Researcher: The target is a Fido domain-containing protein from an Actinomycetes bacterium: MSSDPRIRYIDIEDIASLIAHLGIGPIRDVGLIESSLHRPRAVVFGMETYPDLLEKAAALLHSLARNHALFDGNKRIAWASMVLFLRLNGLRVRANTLENLEFMLECARGDLELEQITDWLREHSDPVA

The starting nanobody, numbered sequentially along its chain, is: QVQLQESGGGLVQAGGSLRLSCAASGRTSYIKIMAWFRQTPGKEREFVAAINWNAGKTLYADSVKGRLTISRGNAKNTVSLQMNVLKPDDTAVYYCAAYWRADTTGRYYWGQGTQVTVSS

Computed backbone of the complex, before any changes:
């Protein structure tokens, strides 16, 4: 599946809203937030690094879960941002509480490569009707 | 920790064909994009073609569309550049490049280059 040039991306205002809603933060390093938000649209050699929507979501999640941009709630902001990103682009995540917890713990510990995160999202994402 | 080695360069007459190959070794599972660049003396390296390692999507410089084709090679961890209808202006050193990313930091790797010379 080719990438859609009209993909809607998360911005810093979305992060601020999620932080406020979840009661997490504050932001420790805004540069790390901005780096995480840019990763899904990174272009190298004139080519998108992450052309597929689920790869983009995985890249966003991976960066936020591991780079410690917040003083508190790094796993929660990573999950929430990824879920919001997919929702803005027509997908919703379907997983039970245990599946979510196990997945996010593995991501935060660095136990999953980006391809594995992408595969998990493929198995747990459905179109929004 | 990727090493790139080009092969397949040489001398060919105008209108002829060559097939360049680039073999990647080391921690190749983190390669995201492979590309070919070329350079003539006194000029900066010029983009030729790129391929997304997993998705297979390709991109070409306008000057080479329809004549050059980038593809995954038959051998594991290789990429090829099929060069058809070669012109003297295609004479250059051709470099294989890789964008590699295992974590939050990306790295670029370059091969040593292979000379392609197109005589009239």
């Amino acid at each position: 599946m080719s990438s859609d040039p009209r993909i809607r991306y998360i911005d810093i205002e979305d992060i601020a809203s999620l932080i406020a809603h979840l009661g997490i933060g504050p932001i420790r390093d805004v540069g790390l937030i901005e780096s995480s938000l840019h990763r899904p649209r990174a272009v190298v050699f004139g080519m998108e690094t992450y052309p597929d929507l689920l790869e983009k979501a995985a890249a966003l999640l991976h960066s936020l879960a591991r780079n410690h941009a917040l003083f508190d709630g790094n796993k929660r902001i990573a999950w929430a941002s990824m879920v919001l990103f997919l929702r803005l682009n027509g997908l919703r995540v379907r997983a039970n509480t245990l599946e979510n917890l196990e997945f996010m713990l593995e991501c935060a510990r660095g136990d999953l490569e980006l391809e594995q995160i992408t595969d998990w999202l493929r198995e747990h994402s459905d179109p929004v009707a | 920790q990727v090493q790139l080695q080009e092969s397949g360069g040489g001398l060919v007459q105008a209108g002829g064909s060559l097939r360049l190959s680039c073999a990647a070794s080391g921690r190749t599972s983190y390669i995201k994009i492979m590309a070919w660049f070329r350079q003539t003396p006194g000029k900066e390296r010029e983009f030729v073609a790129a391929i997304n390692w997993n998705a297979g999507k390709t991109l070409y410089a306008d000057s080479v569309k329809g004549r050059l084709t980038i593809s995954r090679g038959n051998a594991k961890n290789t990429v090829s550049l099929q060069m058809n209808v070669l012109k003297p202006d295609d004479t250059a050193v051709y470099y294989c490049a890789a964008y590699w990313r295992a974590d939050t930091t990306g790295r670029y790797y370059w091969g040593q280059g292979t000379q392609v010379t197109v005589s009239s």

Modeller: All structures and effects on binding here come from computation, not measurement.

Researcher: The first trial is A35F+N52D. How does it fare against the starting design?

Modeller: It is expected to be a far weaker binder, with no reliable pose. Originally, A35 in CDR1 lies against target F45, and N52 in CDR2 hydrogen-bonds to the backbone of target E48. Phenylalanine may crowd F45, and aspartate brings negative charge near a glutamate, but either swap could be responsible. The start remains the baseline.

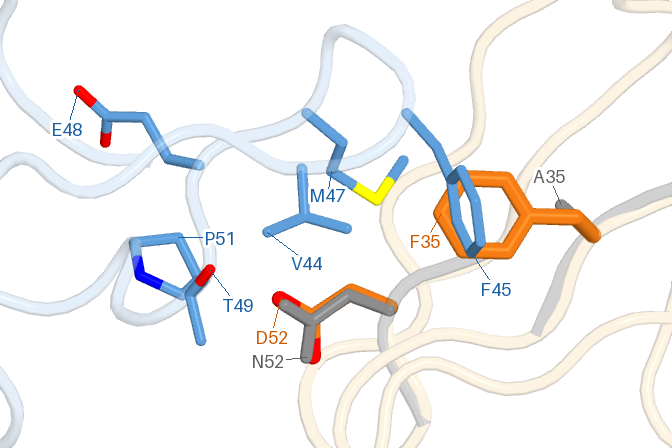
A35F+N52D laid onto the earlier pose near target F45 and E48, with old side chains gray, new ones orange and target residues blue. Only one of the repeated predictions is pictured each time, with dashes for its possible hydrogen bonds; the description keeps to bonds found in a majority of the models.

Researcher: What about R101Y, in CDR3?

Modeller: That swap is predicted to be helpful, and it joins the baseline. R101 sits against target R39, putting two positive charges together. Tyrosine keeps the contact and presumably relieves the repulsion. Nearby, the binder's D103 gains a backbone hydrogen bond to target H62, and T104 settles against target R66 and N67.

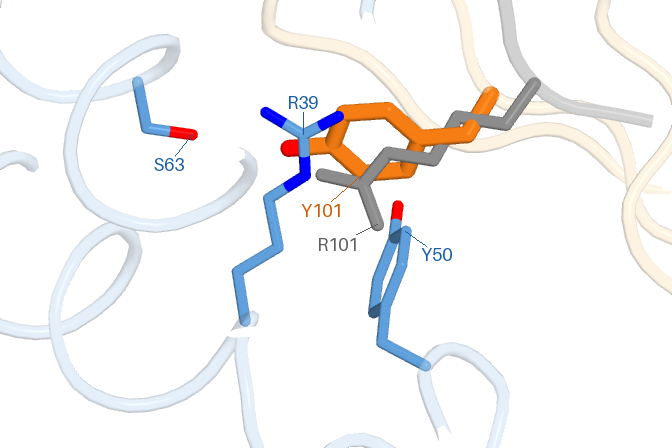
R101Y with target R39, Y50 and S63.

Researcher: And D103G, in the same loop?

Modeller: The variant is expected to be a weaker binder, so the baseline stays. D103 forms a salt bridge with target R66 as well as its bond to H62. Glycine keeps neither and only grazes H62, while the binder's T104 loses R66. In this arrangement, the aspartate seems to help hold the loop against the target.

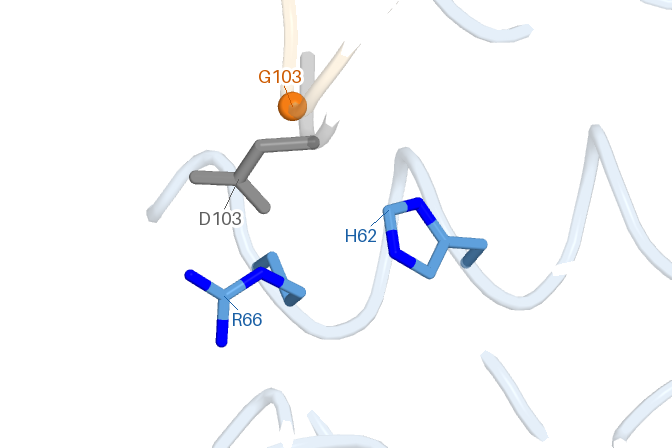
D103G with target H62 and R66.

Researcher: How does D103W+Y108F do?

Modeller: Together these CDR3 swaps are predicted to be harmful, and both are dropped. Tryptophan rests on target R66 but cannot pair with its charge, and the bond to H62 disappears. F108 covers target V44 and F45 just as tyrosine does. That points toward position 103, though this trial doesn't separate the two.

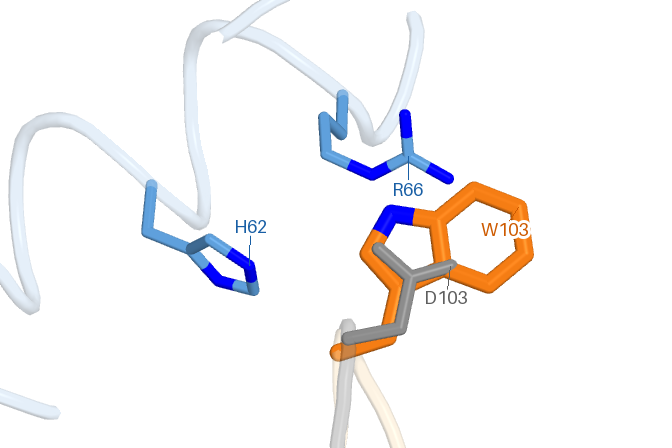
D103W with target H62 and R66.

Researcher: What happens with L59M+T104Q?

Modeller: A weaker binder is expected, leaving the baseline unchanged. In CDR2, methionine preserves leucine's contacts with target G46 and M47. In CDR3, T104 packs against target R66 and N67, whereas the longer glutamine only brushes them, and D103 loses its bond to target H62. A looser CDR3 could be the cost, although M59 may contribute.

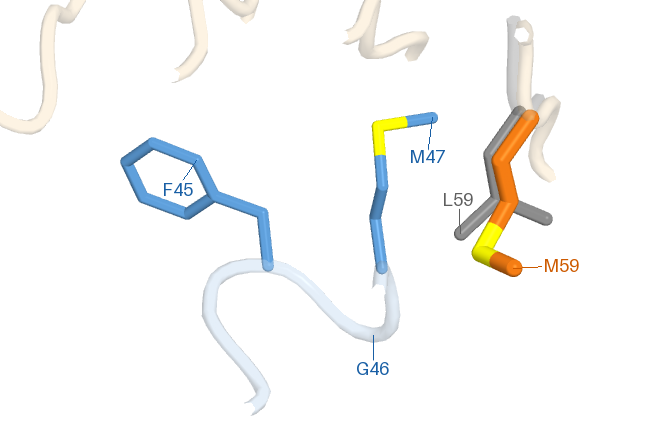
L59M with target F45, G46 and M47.

Researcher: What does A102P do?

Modeller: It is predicted to be harmless, with no real gain, and is not kept. Neither alanine nor proline at this CDR3 position touches the target consistently, and the loop apparently accommodates proline's restricted backbone. The binder's I33 picks up target T49, without evident benefit.

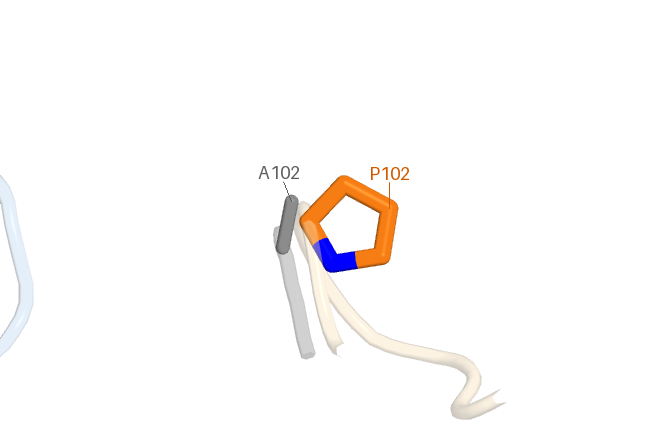
A102P, with no target residue close enough to be drawn.

Researcher: And Y108T?

Modeller: This is expected to be about as strong a binder as the baseline, which keeps its tyrosine. Y108 spans target V44 and F45, while the smaller threonine reaches only F45. The aromatic ring therefore looks dispensable, perhaps because the binder's I33 and Y99 also cover V44.

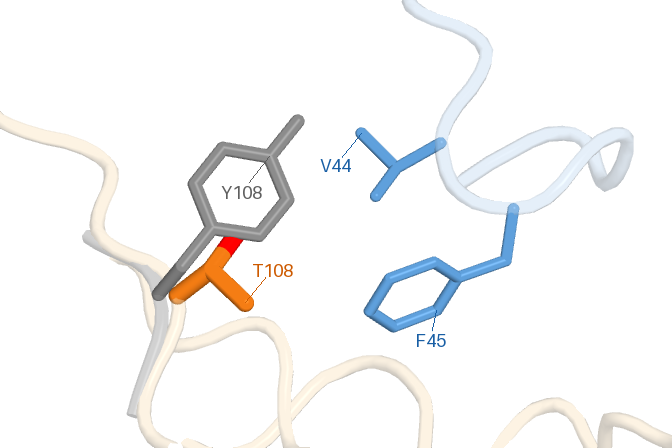
Y108T with target V44 and F45.

Researcher: What comes of K32D+N54R?

Modeller: The pair is predicted to be helpful and enters the baseline. In CDR1, D32 keeps lysine's contact with target T49 and adds packing and a hydrogen bond with target Y50. In CDR2, N54 hardly reaches target E55, but the long, positive arginine forms a salt bridge with it. Both are plausible gains, and neither can take sole credit. Elsewhere, the binder's Y101 gains a hydrogen bond to target S35, while its Y30 and D103 lose theirs to target E113 and H62.

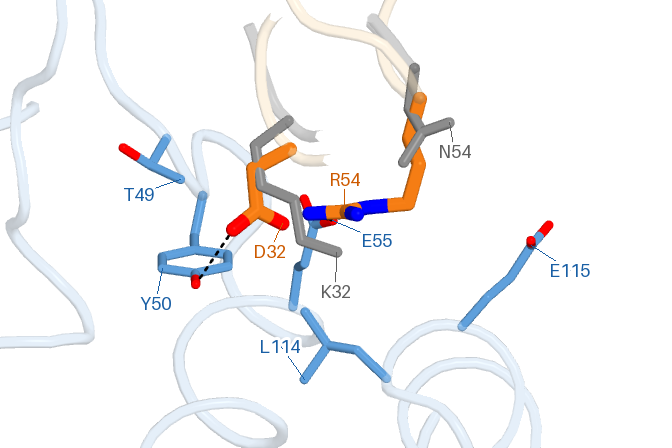
K32D+N54R with target T49, Y50, E55 and E115.

Researcher: How does D103G fare on this baseline?

Modeller: Here it is predicted to be harmless, though it brings no gain and is set aside. D103 now has no consistent target contact, so there is presumably little to lose, and glycine merely skims target H62. The cost of a swap can depend on what the residue is doing in that particular design.

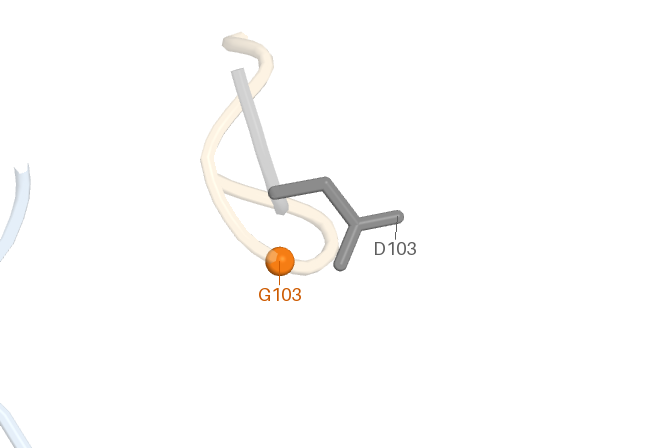
D103G, with no target residue near enough to appear.

Researcher: What about R54K+L59I?

Modeller: These CDR2 swaps are expected to make a weaker binder, so neither is retained. Isoleucine maintains the packing on target G46 and M47. Lysine keeps the positive charge but loses the salt bridge to target E55. Arginine's reach and broad hydrogen-bonding tip may matter here, though an effect of I59 can't be excluded.

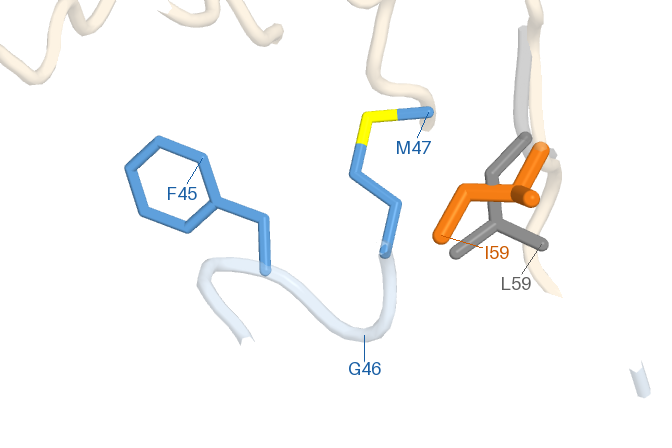
L59I with target F45, G46 and M47.

Researcher: And I33Y+Y99S?

Modeller: That combination is predicted to be very harmful, yielding no dependable pose, and the baseline stands. I33 in CDR1 contacts target V44, F45, M47 and T49, while Y99 in CDR3 covers V44 and T49. Tyrosine may be too bulky at 33, and serine too small and polar at 99. Either could disrupt the packing on this largely hydrophobic target loop.

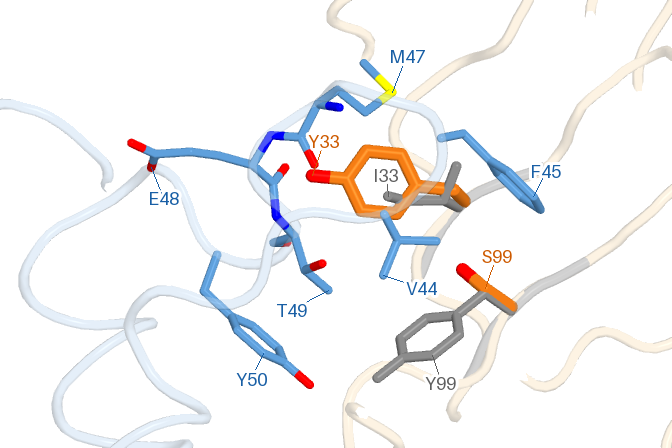
I33Y+Y99S laid onto the earlier pose near target V44, F45, M47 and T49.

Researcher: How does Y99A+Y101H compare?

Modeller: It is expected to be a weaker binder and is not adopted. A99 touches target V44 and F45 but gives up T49. H101 stays against target R39 without tyrosine's hydrogen bond to S35. The binder's D32 also loses its bond to target Y50, and I33 loses T49. Removing the ring at 99 may loosen this whole patch, but histidine's share is unresolved.

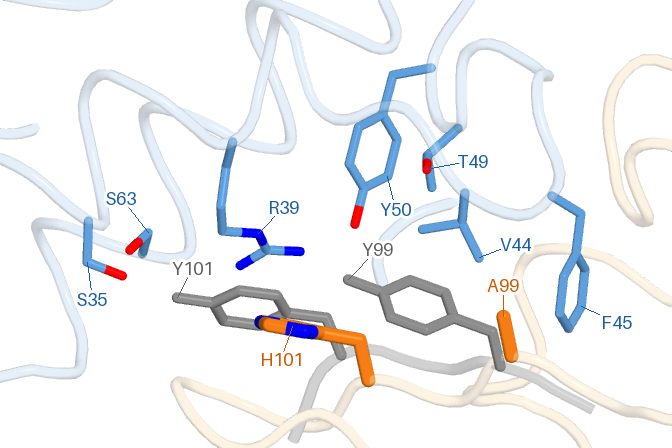
Y99A+Y101H with target S35, R39, V44, F45 and T49.

Researcher: What about Y101H+D103G?

Modeller: A stronger binder is expected, and it becomes the baseline. H101 gives up the bond to target S35 but packs on target R39 and hydrogen-bonds to it, including through the backbone. G103 makes a backbone hydrogen bond to target S63, where aspartate had no stable partner. Since D103G alone changes little on the same baseline, histidine appears useful in this pairing. Glycine's flexibility may let the loop settle so that a small, mostly neutral ring can engage R39.

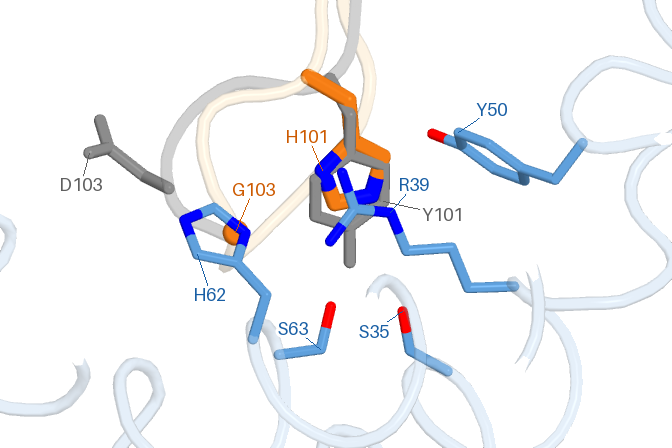
Y101H+D103G with target S35, R39, H62 and S63.

Researcher: What happens with I33S+G103D?

Modeller: The swaps are predicted to be harmful, so the baseline holds. Serine retains only target F45, abandoning isoleucine's contacts with V44, M47 and T49. D103 restores the salt bridge to target R66, but the backbone bonds from position 103 to S63 and from H101 to R39 are lost. Reduced hydrophobic packing, a shifted CDR3 or both could outweigh that bridge.

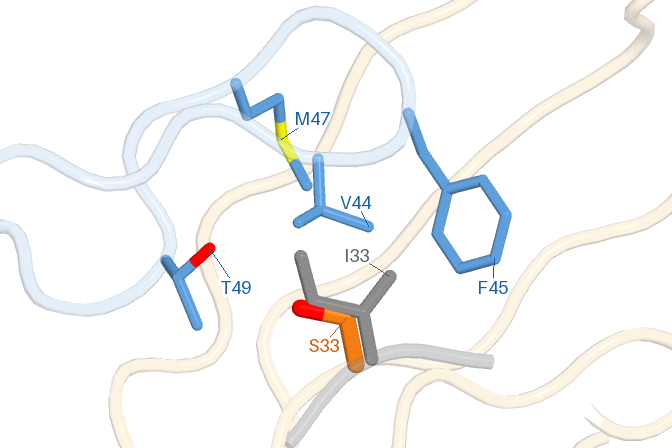
I33S with target V44, F45, M47 and T49.

Researcher: And A50V+A97K?

Modeller: This pair is predicted to be harmless, with no clear advantage, and is left out. In CDR2, valine packs against target F45 and M47, which alanine scarcely reaches. In CDR3, K97 keeps alanine's contact with F45, perhaps through its hydrocarbon stem. The contacts don't show whether both swaps are neutral or offset each other.

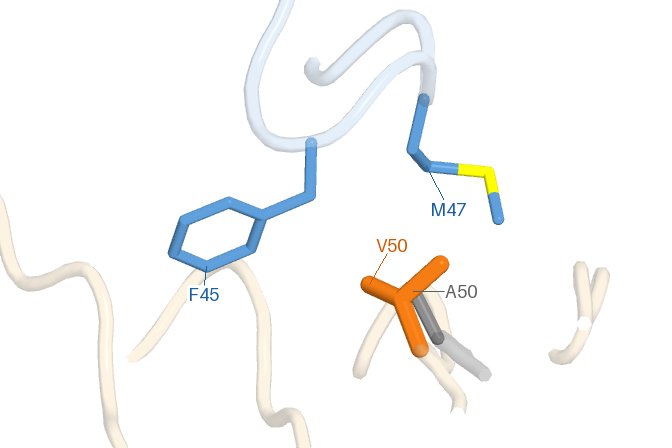
A50V with target F45 and M47.

Researcher: Which design is best overall?

Modeller: The one carrying K32D+N54R+R101H+D103G relative to the start. It has a confidently modelled interface and is expected to be a far stronger binder than the starting nanobody.

Its sequence is: QVQLQESGGGLVQAGGSLRLSCAASGRTSYIDIMAWFRQTPGKEREFVAAINWRAGKTLYADSVKGRLTISRGNAKNTVSLQMNVLKPDDTAVYYCAAYWHAGTTGRYYWGQGTQVTVSS

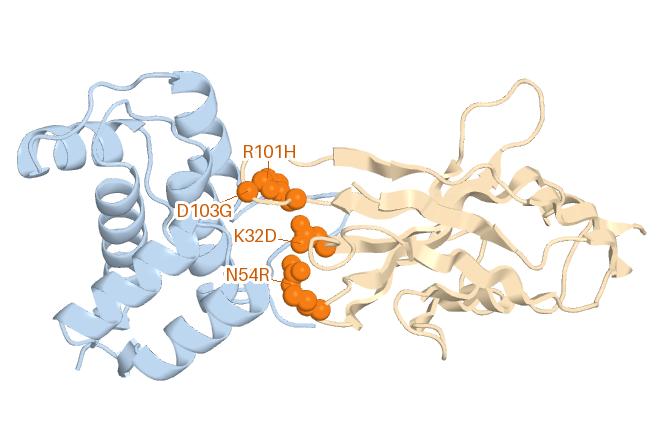
The final complex, with the target pale blue, the binder pale orange and side chains that differ from the start as orange spheres.

Researcher: What does this target want from a binder?

Modeller: The predictions favor a close, hydrophobic fit around the target loop from V44 to T49. The binder's I33 and Y99 cover much of it, with A35, F37, A97 and Y108 around F45, L59 on G46 and M47, and N52 bonding to the loop's backbone. They favor keeping a medium aliphatic side chain at 33, an aromatic at 99, a small residue at 35 and a neutral amide at 52, although the evidence comes from paired swaps.

Around that core, they favor aspartate at 32 for target Y50, arginine at 54 for target E55, and histidine at 101 with glycine at 103 for target R39 and S63, keeping threonine at 104 against target N67. Positions 102 and 108 look tolerant. They argue against arginine facing target R39, and against combinations that overfill or hollow out the packing around target V44 and F45.